Q: The target is a type II toxin-antitoxin system VapC family toxin from Novosphingobium.

Target sequence: MAILIDSSVWIDHFRSPIDAIAGQILAGDVRMHRFVIGELALGSLPDRARFLRFLHALPSIPPSDHEALLAFIGEAALDNKGVGFVDAHLLKACADHGLMLWTHDRRLAEQAERLGLLHTA

Starting nanobody, numbered sequentially: QVQLQESGGGLVQAGGSLRLSCAVSGIIDDDDLNYWYRQAPGKQRELVAIIVTETLKLYADSAKGRFTISRDNTKNTVYLQMDNLKPEDTAVYYCNAHDDDGSYWGQGTQVTVSS

Co-folded model of the target and the binder:
């Protein structure tokens, strides 16, 4: 099952390396989203240029249409759950493309689990 | 323009260790990804290791646990430390750098592991 790794997992990896990330990449299971790259680019990145080049080389899921995202937010009851706009895009990307979401954000994980989209490492 | 030169190969008995070096020279982009490949006689070239960052390194199954890729930015050199070598590791080892302009290869260094 292909997985989408969110910014929180990448950030935790920089602080304490997570061996499972390399394993999933080598298995061909990792998908990227341009909004995750955007969130990471706003922070401090180790080996910034090499890391960003690597992320851009991963298979990528295009962002959803804005109105389709707003409809999904309503249909999935994502309002008032402590999840952000990028989080909603990631959940919809997982639902649309048959992906599981890998996140360390507790509130996002709760919504992913409720929707049947949570990757359990 | 990037130029790569491997060194450190040789003949070693099974169970031994070698450290391969890849000297990188020329115009070096800060986003170049660095790879080690190998090619045994009669076989296709295969990936051994990639270094993306010091905390993101990828190893082929045949190398995992025995080989370590590293980079010294002050010397512009990429290393492959190979421990517990096996006869199956016998191959020509190539370093590779990849950027927007293309892929750059060294000439290779022979590693021969005797039983």
């Amino acid at each position: 099952m292909a997985i989408l790794i969110d910014s929180s997992v990448w950030i935790d990896h920089f602080r304490s390396p997570i061996d499972a990330i390399a394993g999933q990449i080598l298995a061909g299971d990792v998908r990227m989203h341009r909004f995750v790259i955007g969130e990471l680019a706003l922070g401090s990145l180790p080996d910034r240029a090499r890391f960003l080049r690597f992320l851009h080389a991963l298979p990528s899921i295009p962002p959803s249409d804005h109105e389709a995202l707003l409809a999904f937010i309503g249909e999935a009851a994502l309002d008032n759950k402590g999840v952000g706009f990028v989080d909603a895009h990631l959940l919809k990307a997982c639902a649309d493309h048959g992906l599981m979401l890998w996140t360390h954000d507790r509130r996002l994980a709760e919504q992913a689990e409720r929707l049947g989209l949570l990757h359990t490492a | 323009q990037v130029q790569l030169q491997e060194s450190g190969g040789g003949l070693v008995q099974a169970g031994g260790s070698l450290r391969l070096s890849c000297a990188v020279s020329g115009i070096i982009d800060d986003d170049d990804l660095n790879y080690w490949y190998r090619q045994a006689p009669g076989k296709q070239r295969e990936l051994v290791a990639i270094i993306v960052t010091e905390t993101l390194k990828l190893y082929a199954d045949s190398a995992k646990g025995r080989f370590t890729i590293s980079r010294d930015n002050t010397k512009n050199t990429v290393y492959l430390q190979m421990d517990n070598l096996k006869p199956e590791d016998t191959a020509v080892y190539y370093c590779n750098a990849h950027d927007d302009d293309g892929s750059y290869w060294g000439q290779g260094t022979q590693v021969t592991v005797s039983s």

A: All structures and binding changes here are computational predictions, not laboratory measurements.

Q: The first mutant changes the binder's V to I at position 52, L to K at 58 and D to R at 100. V52 packs on target F51 and F54, L58 on A22, I25, L26 and F54, and D100 pairs with R53. Is affinity expected to increase?

A: No, a large decrease is expected, with no reliable pose. Lysine probably suits that hydrophobic patch poorly, and arginine could repel target R53.

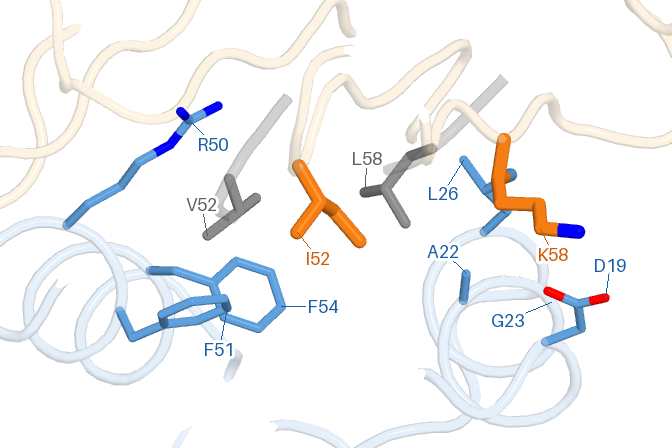
V to I at position 52 and L to K at 58 near target L26, F51 and F54, with old side chains gray, new ones orange and target residues blue. Here and below, any dashes link polar atoms that lie close in one sampled model; only those that persist from model to model count as bonds in the text.

Q: In CDR2, L56 rests on target F54 and Y59 grazes L26. Is L to D at position 56 with Y to I at 59 predicted to be enhancing, neutral or detrimental?

A: Detrimental, and the placement becomes uncertain. Burying a carboxylate against an aromatic ring may be the cost.

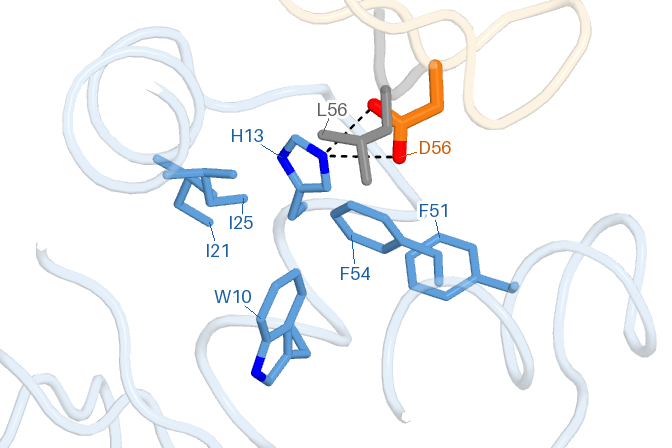
L to D at position 56, near target H13, F51 and F54.

Q: T53, in CDR2, lies against target D47 and F51. Is T to V at position 53 a predicted improvement?

A: Yes, and it becomes the incumbent. Valine keeps both contacts, while binder D32 gains a salt bridge to target R50. Replacing a hydroxyl with a methyl preserves the shape and likely suits the phenylalanine better.

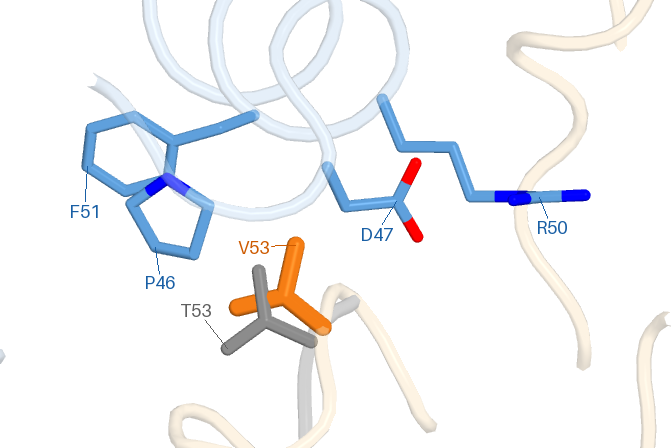
T to V at position 53, beside target D47 and F51.

Q: Next come D to L at position 31, D to W at 32 and D to F at 99. D31 and D32 form salt bridges with target R53 and R50 respectively, and D99 brushes R53. Is tighter binding expected?

A: No, a decrease is expected, and the pose shifts. W32 packs on target R50, R53 and F54, but L31 scarcely reaches R50 and F99 makes no lasting contact. Losing both salt bridges may outweigh the new packing.

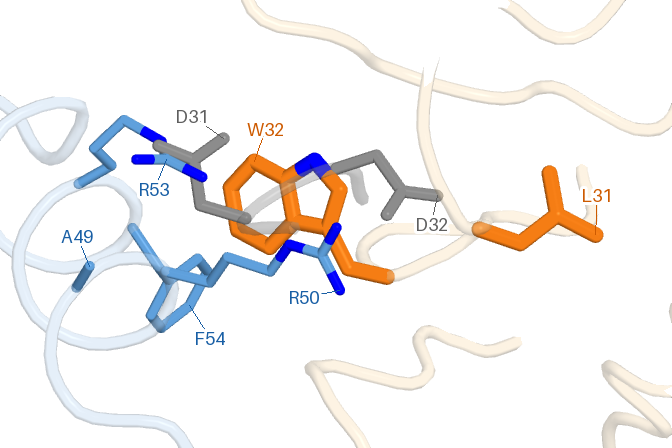
D to W at position 32 and D to L at 31, near target R50 and R53.

Q: How is D to R at position 31, with V to I at 53 and L to Q at 56, classed in the predictions? D31 pairs with target R53, V53 touches D47 and F51, and L56 touches I25 and F54.

A: Strongly detrimental, leaving no dependable pose. Charge repulsion, crowding at 53 and lost hydrophobic packing are all plausible causes.

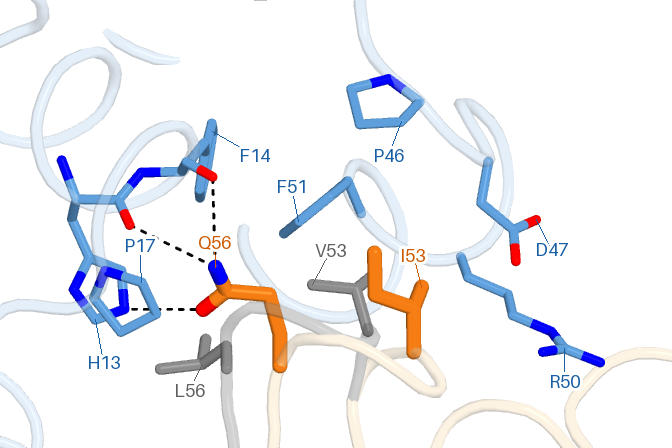
L to Q at position 56 and V to I at 53, near target H13, D47 and F51.

Q: L33 contacts target R53, and V53 contacts D47 and F51. Is L to F at position 33 with V to L at 53 predicted to beat the incumbent?

A: No, it is a big step backward, with no settled pose. Both side chains grow, so there may be too little room.

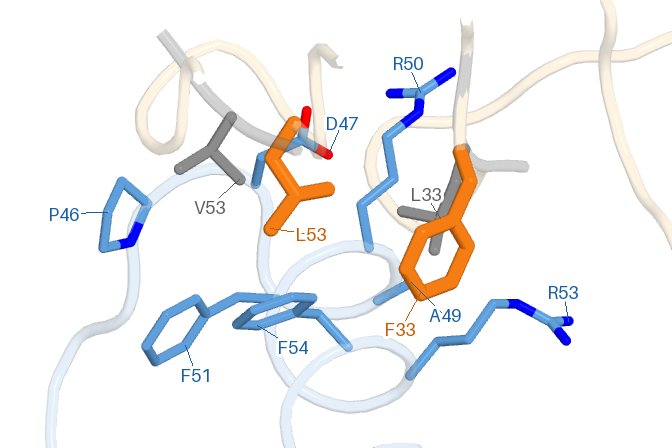
V to L at position 53 and L to F at 33, overlaid on the earlier pose near target R50, F51 and R53.

Q: Now D to W at position 32, L to Y at 56 and D to E at 100. The aspartates pair with target R50 and R53 respectively, and L56 packs on I25 and F54. Should modelled affinity rise?

A: Yes, an increase is expected, and all three carry forward. Y56 hydrogen-bonds to target H13 and packs on H13, F14, F51 and F54, while W32 and E100 touch only lightly. Tyrosine filling an aromatic pocket is the likeliest explanation, though it is not isolated.

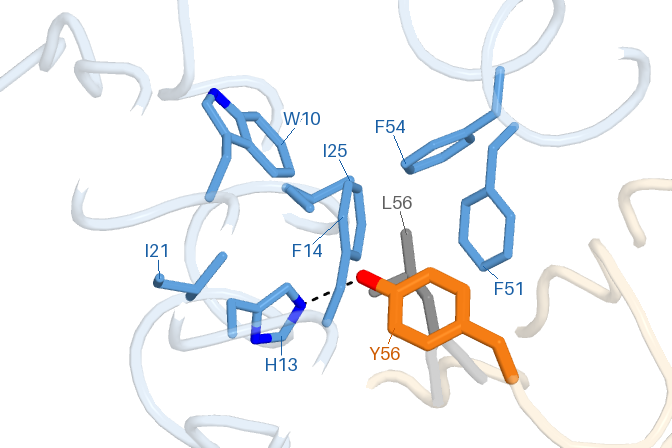
L to Y at position 56, among target H13, F14, F51 and F54.

Q: With Y56 in that pocket and D99 skimming target R53, what is the predicted effect of Y to L at position 56 plus D to F at 99?

A: Detrimental. F99 makes a backbone hydrogen bond to target R53, but L56 retains only F54. Leucine probably underfills the pocket.

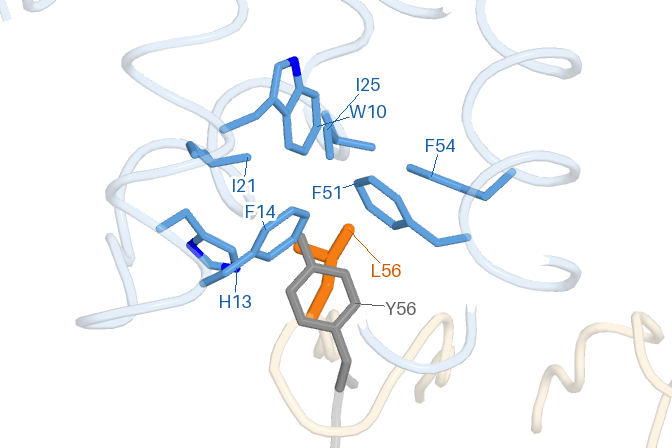
Y to L at position 56, near target H13, F14 and F54.

Q: Is D to N at position 29 with Y to W at 56 a predicted improvement? D29 forms a salt bridge with target R53, and Y56 occupies the aromatic pocket.

A: No, a step backward. W56 still hydrogen-bonds to target H13 and reaches W10, but gives up F14, and N29 loses the salt bridge. Either loss could be responsible.

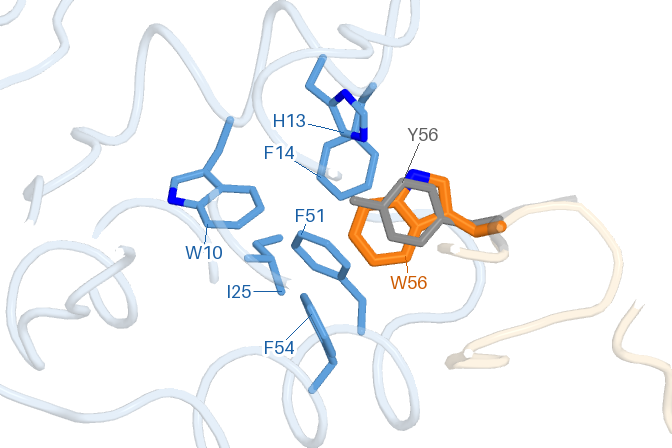
Y to W at position 56, near target W10, H13 and F14.

Q: D30 has a backbone hydrogen bond to target R50, and H98, in CDR3, grazes R53. Is D to R at position 30 with H to K at 98 expected to increase affinity?

A: Yes, an increase is expected, giving a new incumbent. R30 keeps the bond, which needs no particular side chain, and K98 packs on target A57. Lysine's reach may help, but the credit cannot be divided.

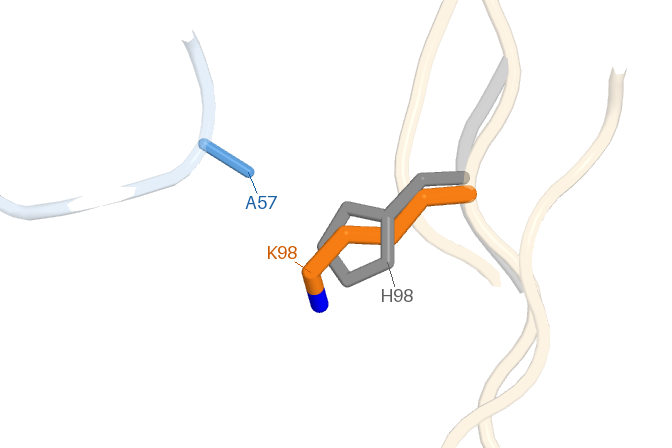
H to K at position 98, beside target A57.

Q: D29, in CDR1, still pairs with target R53. How do the predictions classify D to F at position 29 alone?

A: Strongly detrimental. F29 finds no stable partner, and binder A60 loses target L26. The salt bridge appears to matter in this setting.

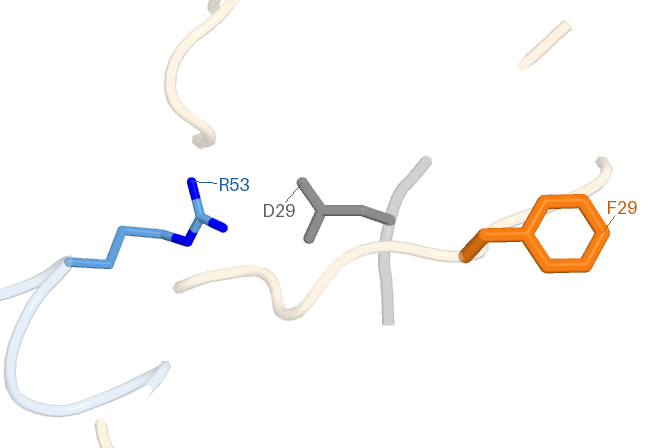
D to F at position 29, near target R53.

Q: Neither K57 nor D101 of the binder consistently touches the target. Is K to R at position 57 with D to Y at 101 a predicted improvement?

A: No, it is on par, so the incumbent stays. Neither replacement engages the target, which likely explains the indifference.

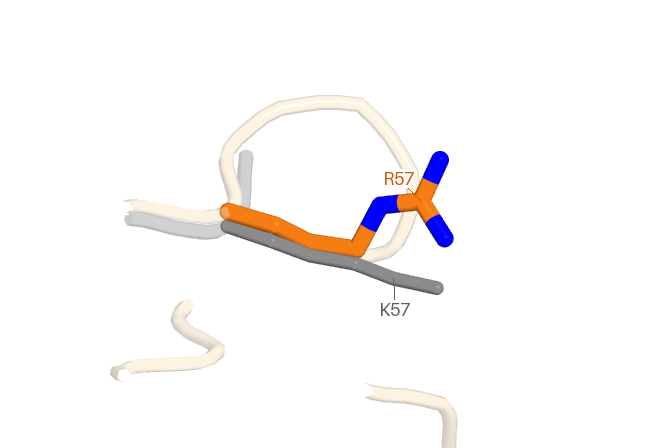
K to R at position 57, with no target residue close enough to draw.

Q: Take R to H at position 30 and D to L at 31. R30's backbone bonds to target R50. D31 sits near D47, packs on A49, pairs with R50 and makes a backbone bond to R53. Is an affinity gain expected?

A: No, a large decrease is expected. H30 bonds to target R53 instead, L31 hardly touches it, and packing loosens at binder 33, 52 and 58. Aspartate 31 may help seat the loop.

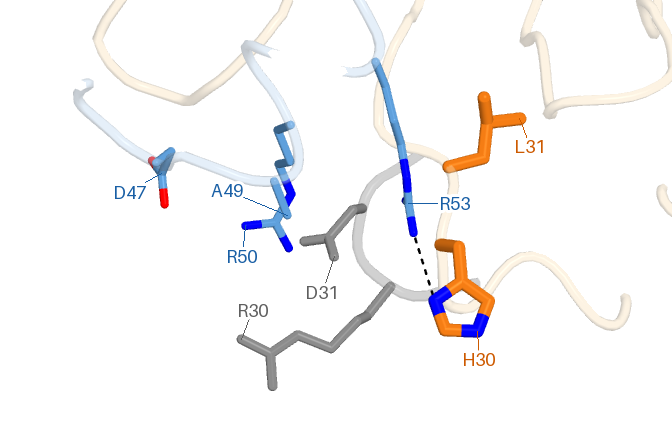
D to L at position 31 and R to H at 30, near target R50 and R53.

Q: Y56 contacts target H13 and the phenylalanines, and Y59 brushes L26. What effect is predicted for Y to L at position 56 with Y to E at 59?

A: Strongly detrimental, with no trustworthy pose. The pocket again loses its ring, and glutamate near a hydrophobic patch may add to the cost.

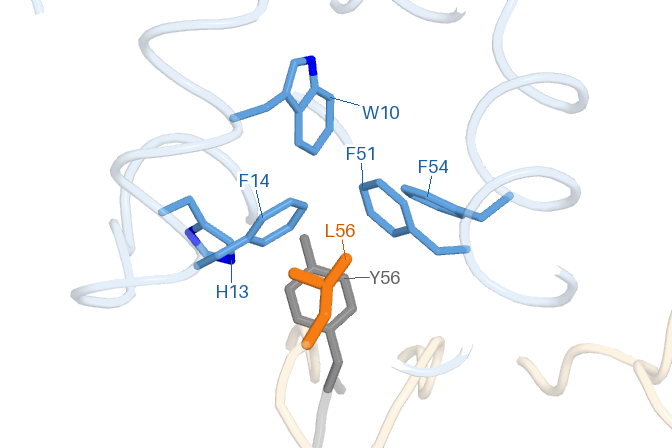
Y to L at position 56, near target H13, F51 and F54.

Q: L33 packs on target R50, R53 and F54. Is L to V at position 33 a predicted advance?

A: No, a step backward. V33 keeps target R50 and R53 but loses F54, which binder I50 now touches. Valine seems too short with the loop as it stands.

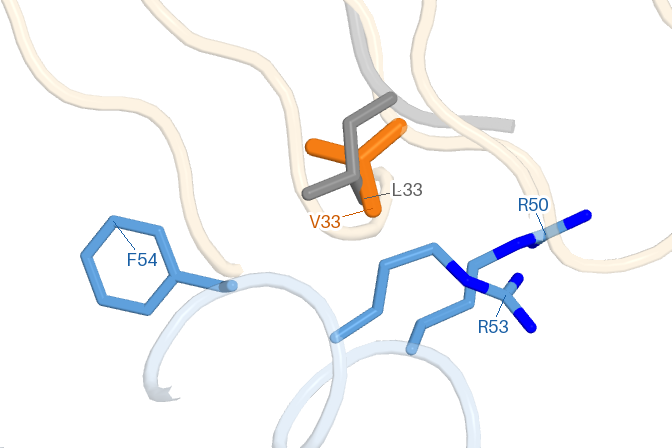
L to V at position 33, beside target R50, R53 and F54.

Q: Consider D to F at position 29, L to V at 33 and N to M at 34. D29 pairs with target R53, L33 touches R50, R53 and F54, and N34 has no regular contact. Is affinity expected to increase?

A: Yes, an increase is expected, and all three are kept, although the first two each hurt alone. V33 packs on target R50 and F54, binder W32 gains R53, and binder I50 gains F54. F29 and M34 make no persistent target contact, so contacts do not fully explain the reversal. The combination may reshape CDR1.

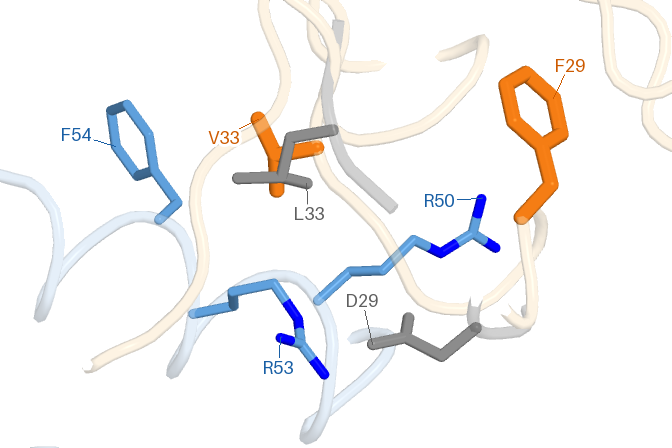
L to V at position 33 and D to F at 29, near target R50, R53 and F54.

Q: Y35 lightly touches target F54 and A57, and Y59 grazes L26. Is Y to G at position 35 with Y to F at 59 predicted to be enhancing, neutral or detrimental?

A: Strongly detrimental, with no convincing pose. Such light contacts explain little, but glycine may remove support for the nanobody's binding face.

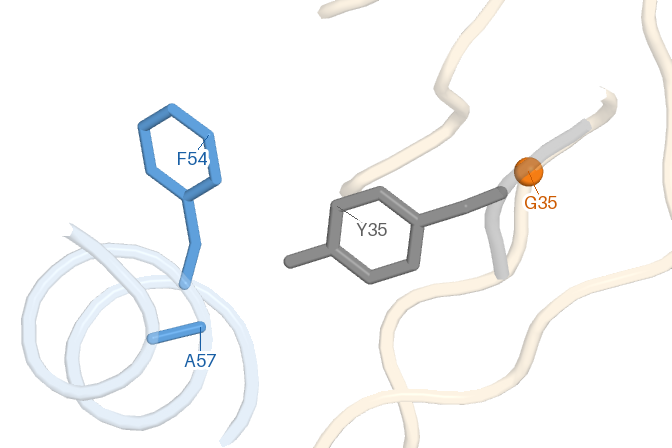
Y to G at position 35, near target F54 and A57.

Q: E100, in CDR3, now has no consistent target contact. Is E to W at position 100 a predicted improvement?

A: No, it is on par and is not kept. W100 packs on target H56 and makes a backbone bond to it, but this peripheral contact apparently adds little.

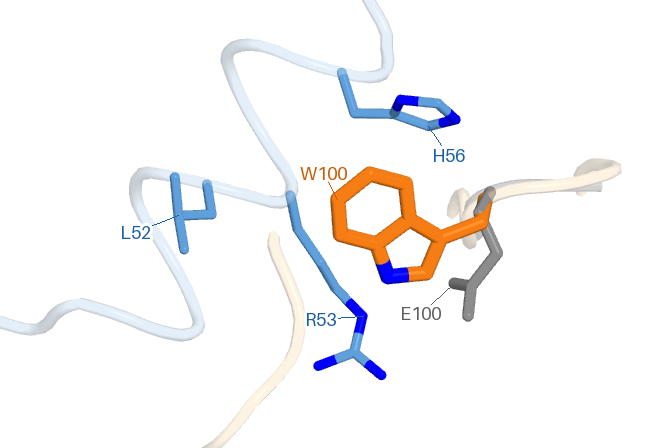
E to W at position 100, beside target H56.

Q: W32 rests on target R53, and V33 on R50 and F54. Is W to R at position 32 with V to T at 33 expected to raise affinity?

A: No, a large decrease is expected, and the pose becomes unreliable. Arginine could repel the target's arginines, while threonine brings a hydroxyl to a nonpolar contact.

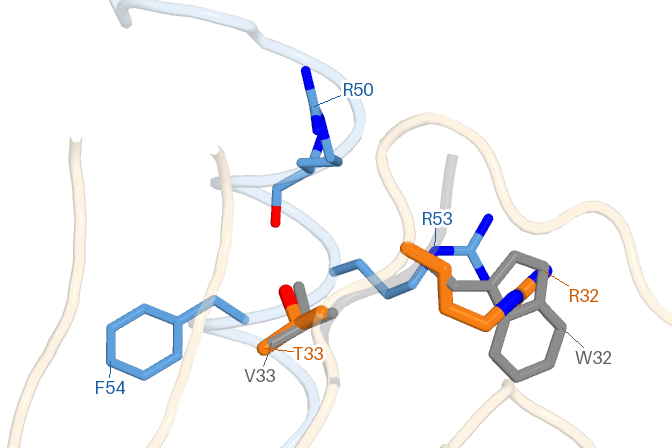
V to T at position 33 and W to R at 32, overlaid on the earlier pose near target R50, R53 and F54.

Q: Which design is best overall?

A: The incumbent that acquired F29, V33 and M34, also carrying R30, W32, V53, Y56, K98 and E100. It is predicted to bind far better than the start, with a confidently modelled interface.

Final sequence: QVQLQESGGGLVQAGGSLRLSCAVSGIIFRDWVMYWYRQAPGKQRELVAIIVVETYKLYADSAKGRFTISRDNTKNTVYLQMDNLKPEDTAVYYCNAKDEDGSYWGQGTQVTVSS

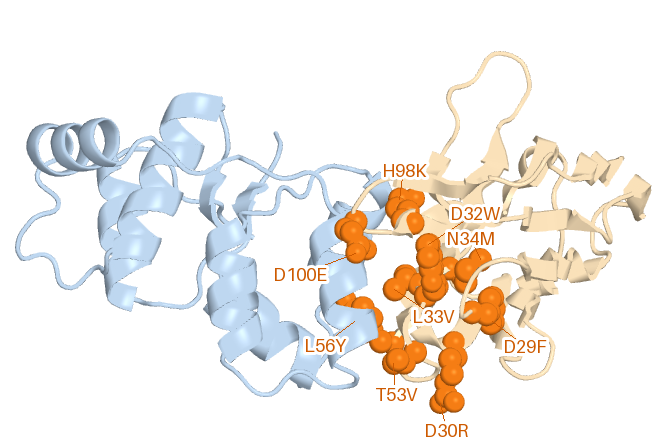
The final complex, with the target pale blue, the binder pale orange and side chains that differ from the start as orange spheres.

Q: What does this target want from a binder?

A: The predictions favor hydrophobic coverage of its helical face, led by CDR2. Binder Y56 supplies a ring and a hydrogen bond among target H13, F14, F51 and F54. Compact valines at 52 and 53 cover target F51, and L58 covers A22, I25, L26 and F54. Framework L47 and A60 add packing on target L26, and K98 reaches A57.

Along target R50 and R53, the predictions favor backbone bonds from binder 30 and 31, aspartate retained at 31, and packing from W32 and V33. CDR1 mutations need judging together, since F29 and V33 help only in the combination with M34.

The predictions disfavor mutants with larger side chains at binder 52 or 53, charge at 58, aspartate or glutamine at 56, arginine at 31 or 32, or replacement of Y35 or Y59, though each of these comes with other mutations. The substitutions at binder 57 and 101, and tryptophan at 100, offer no predicted gain.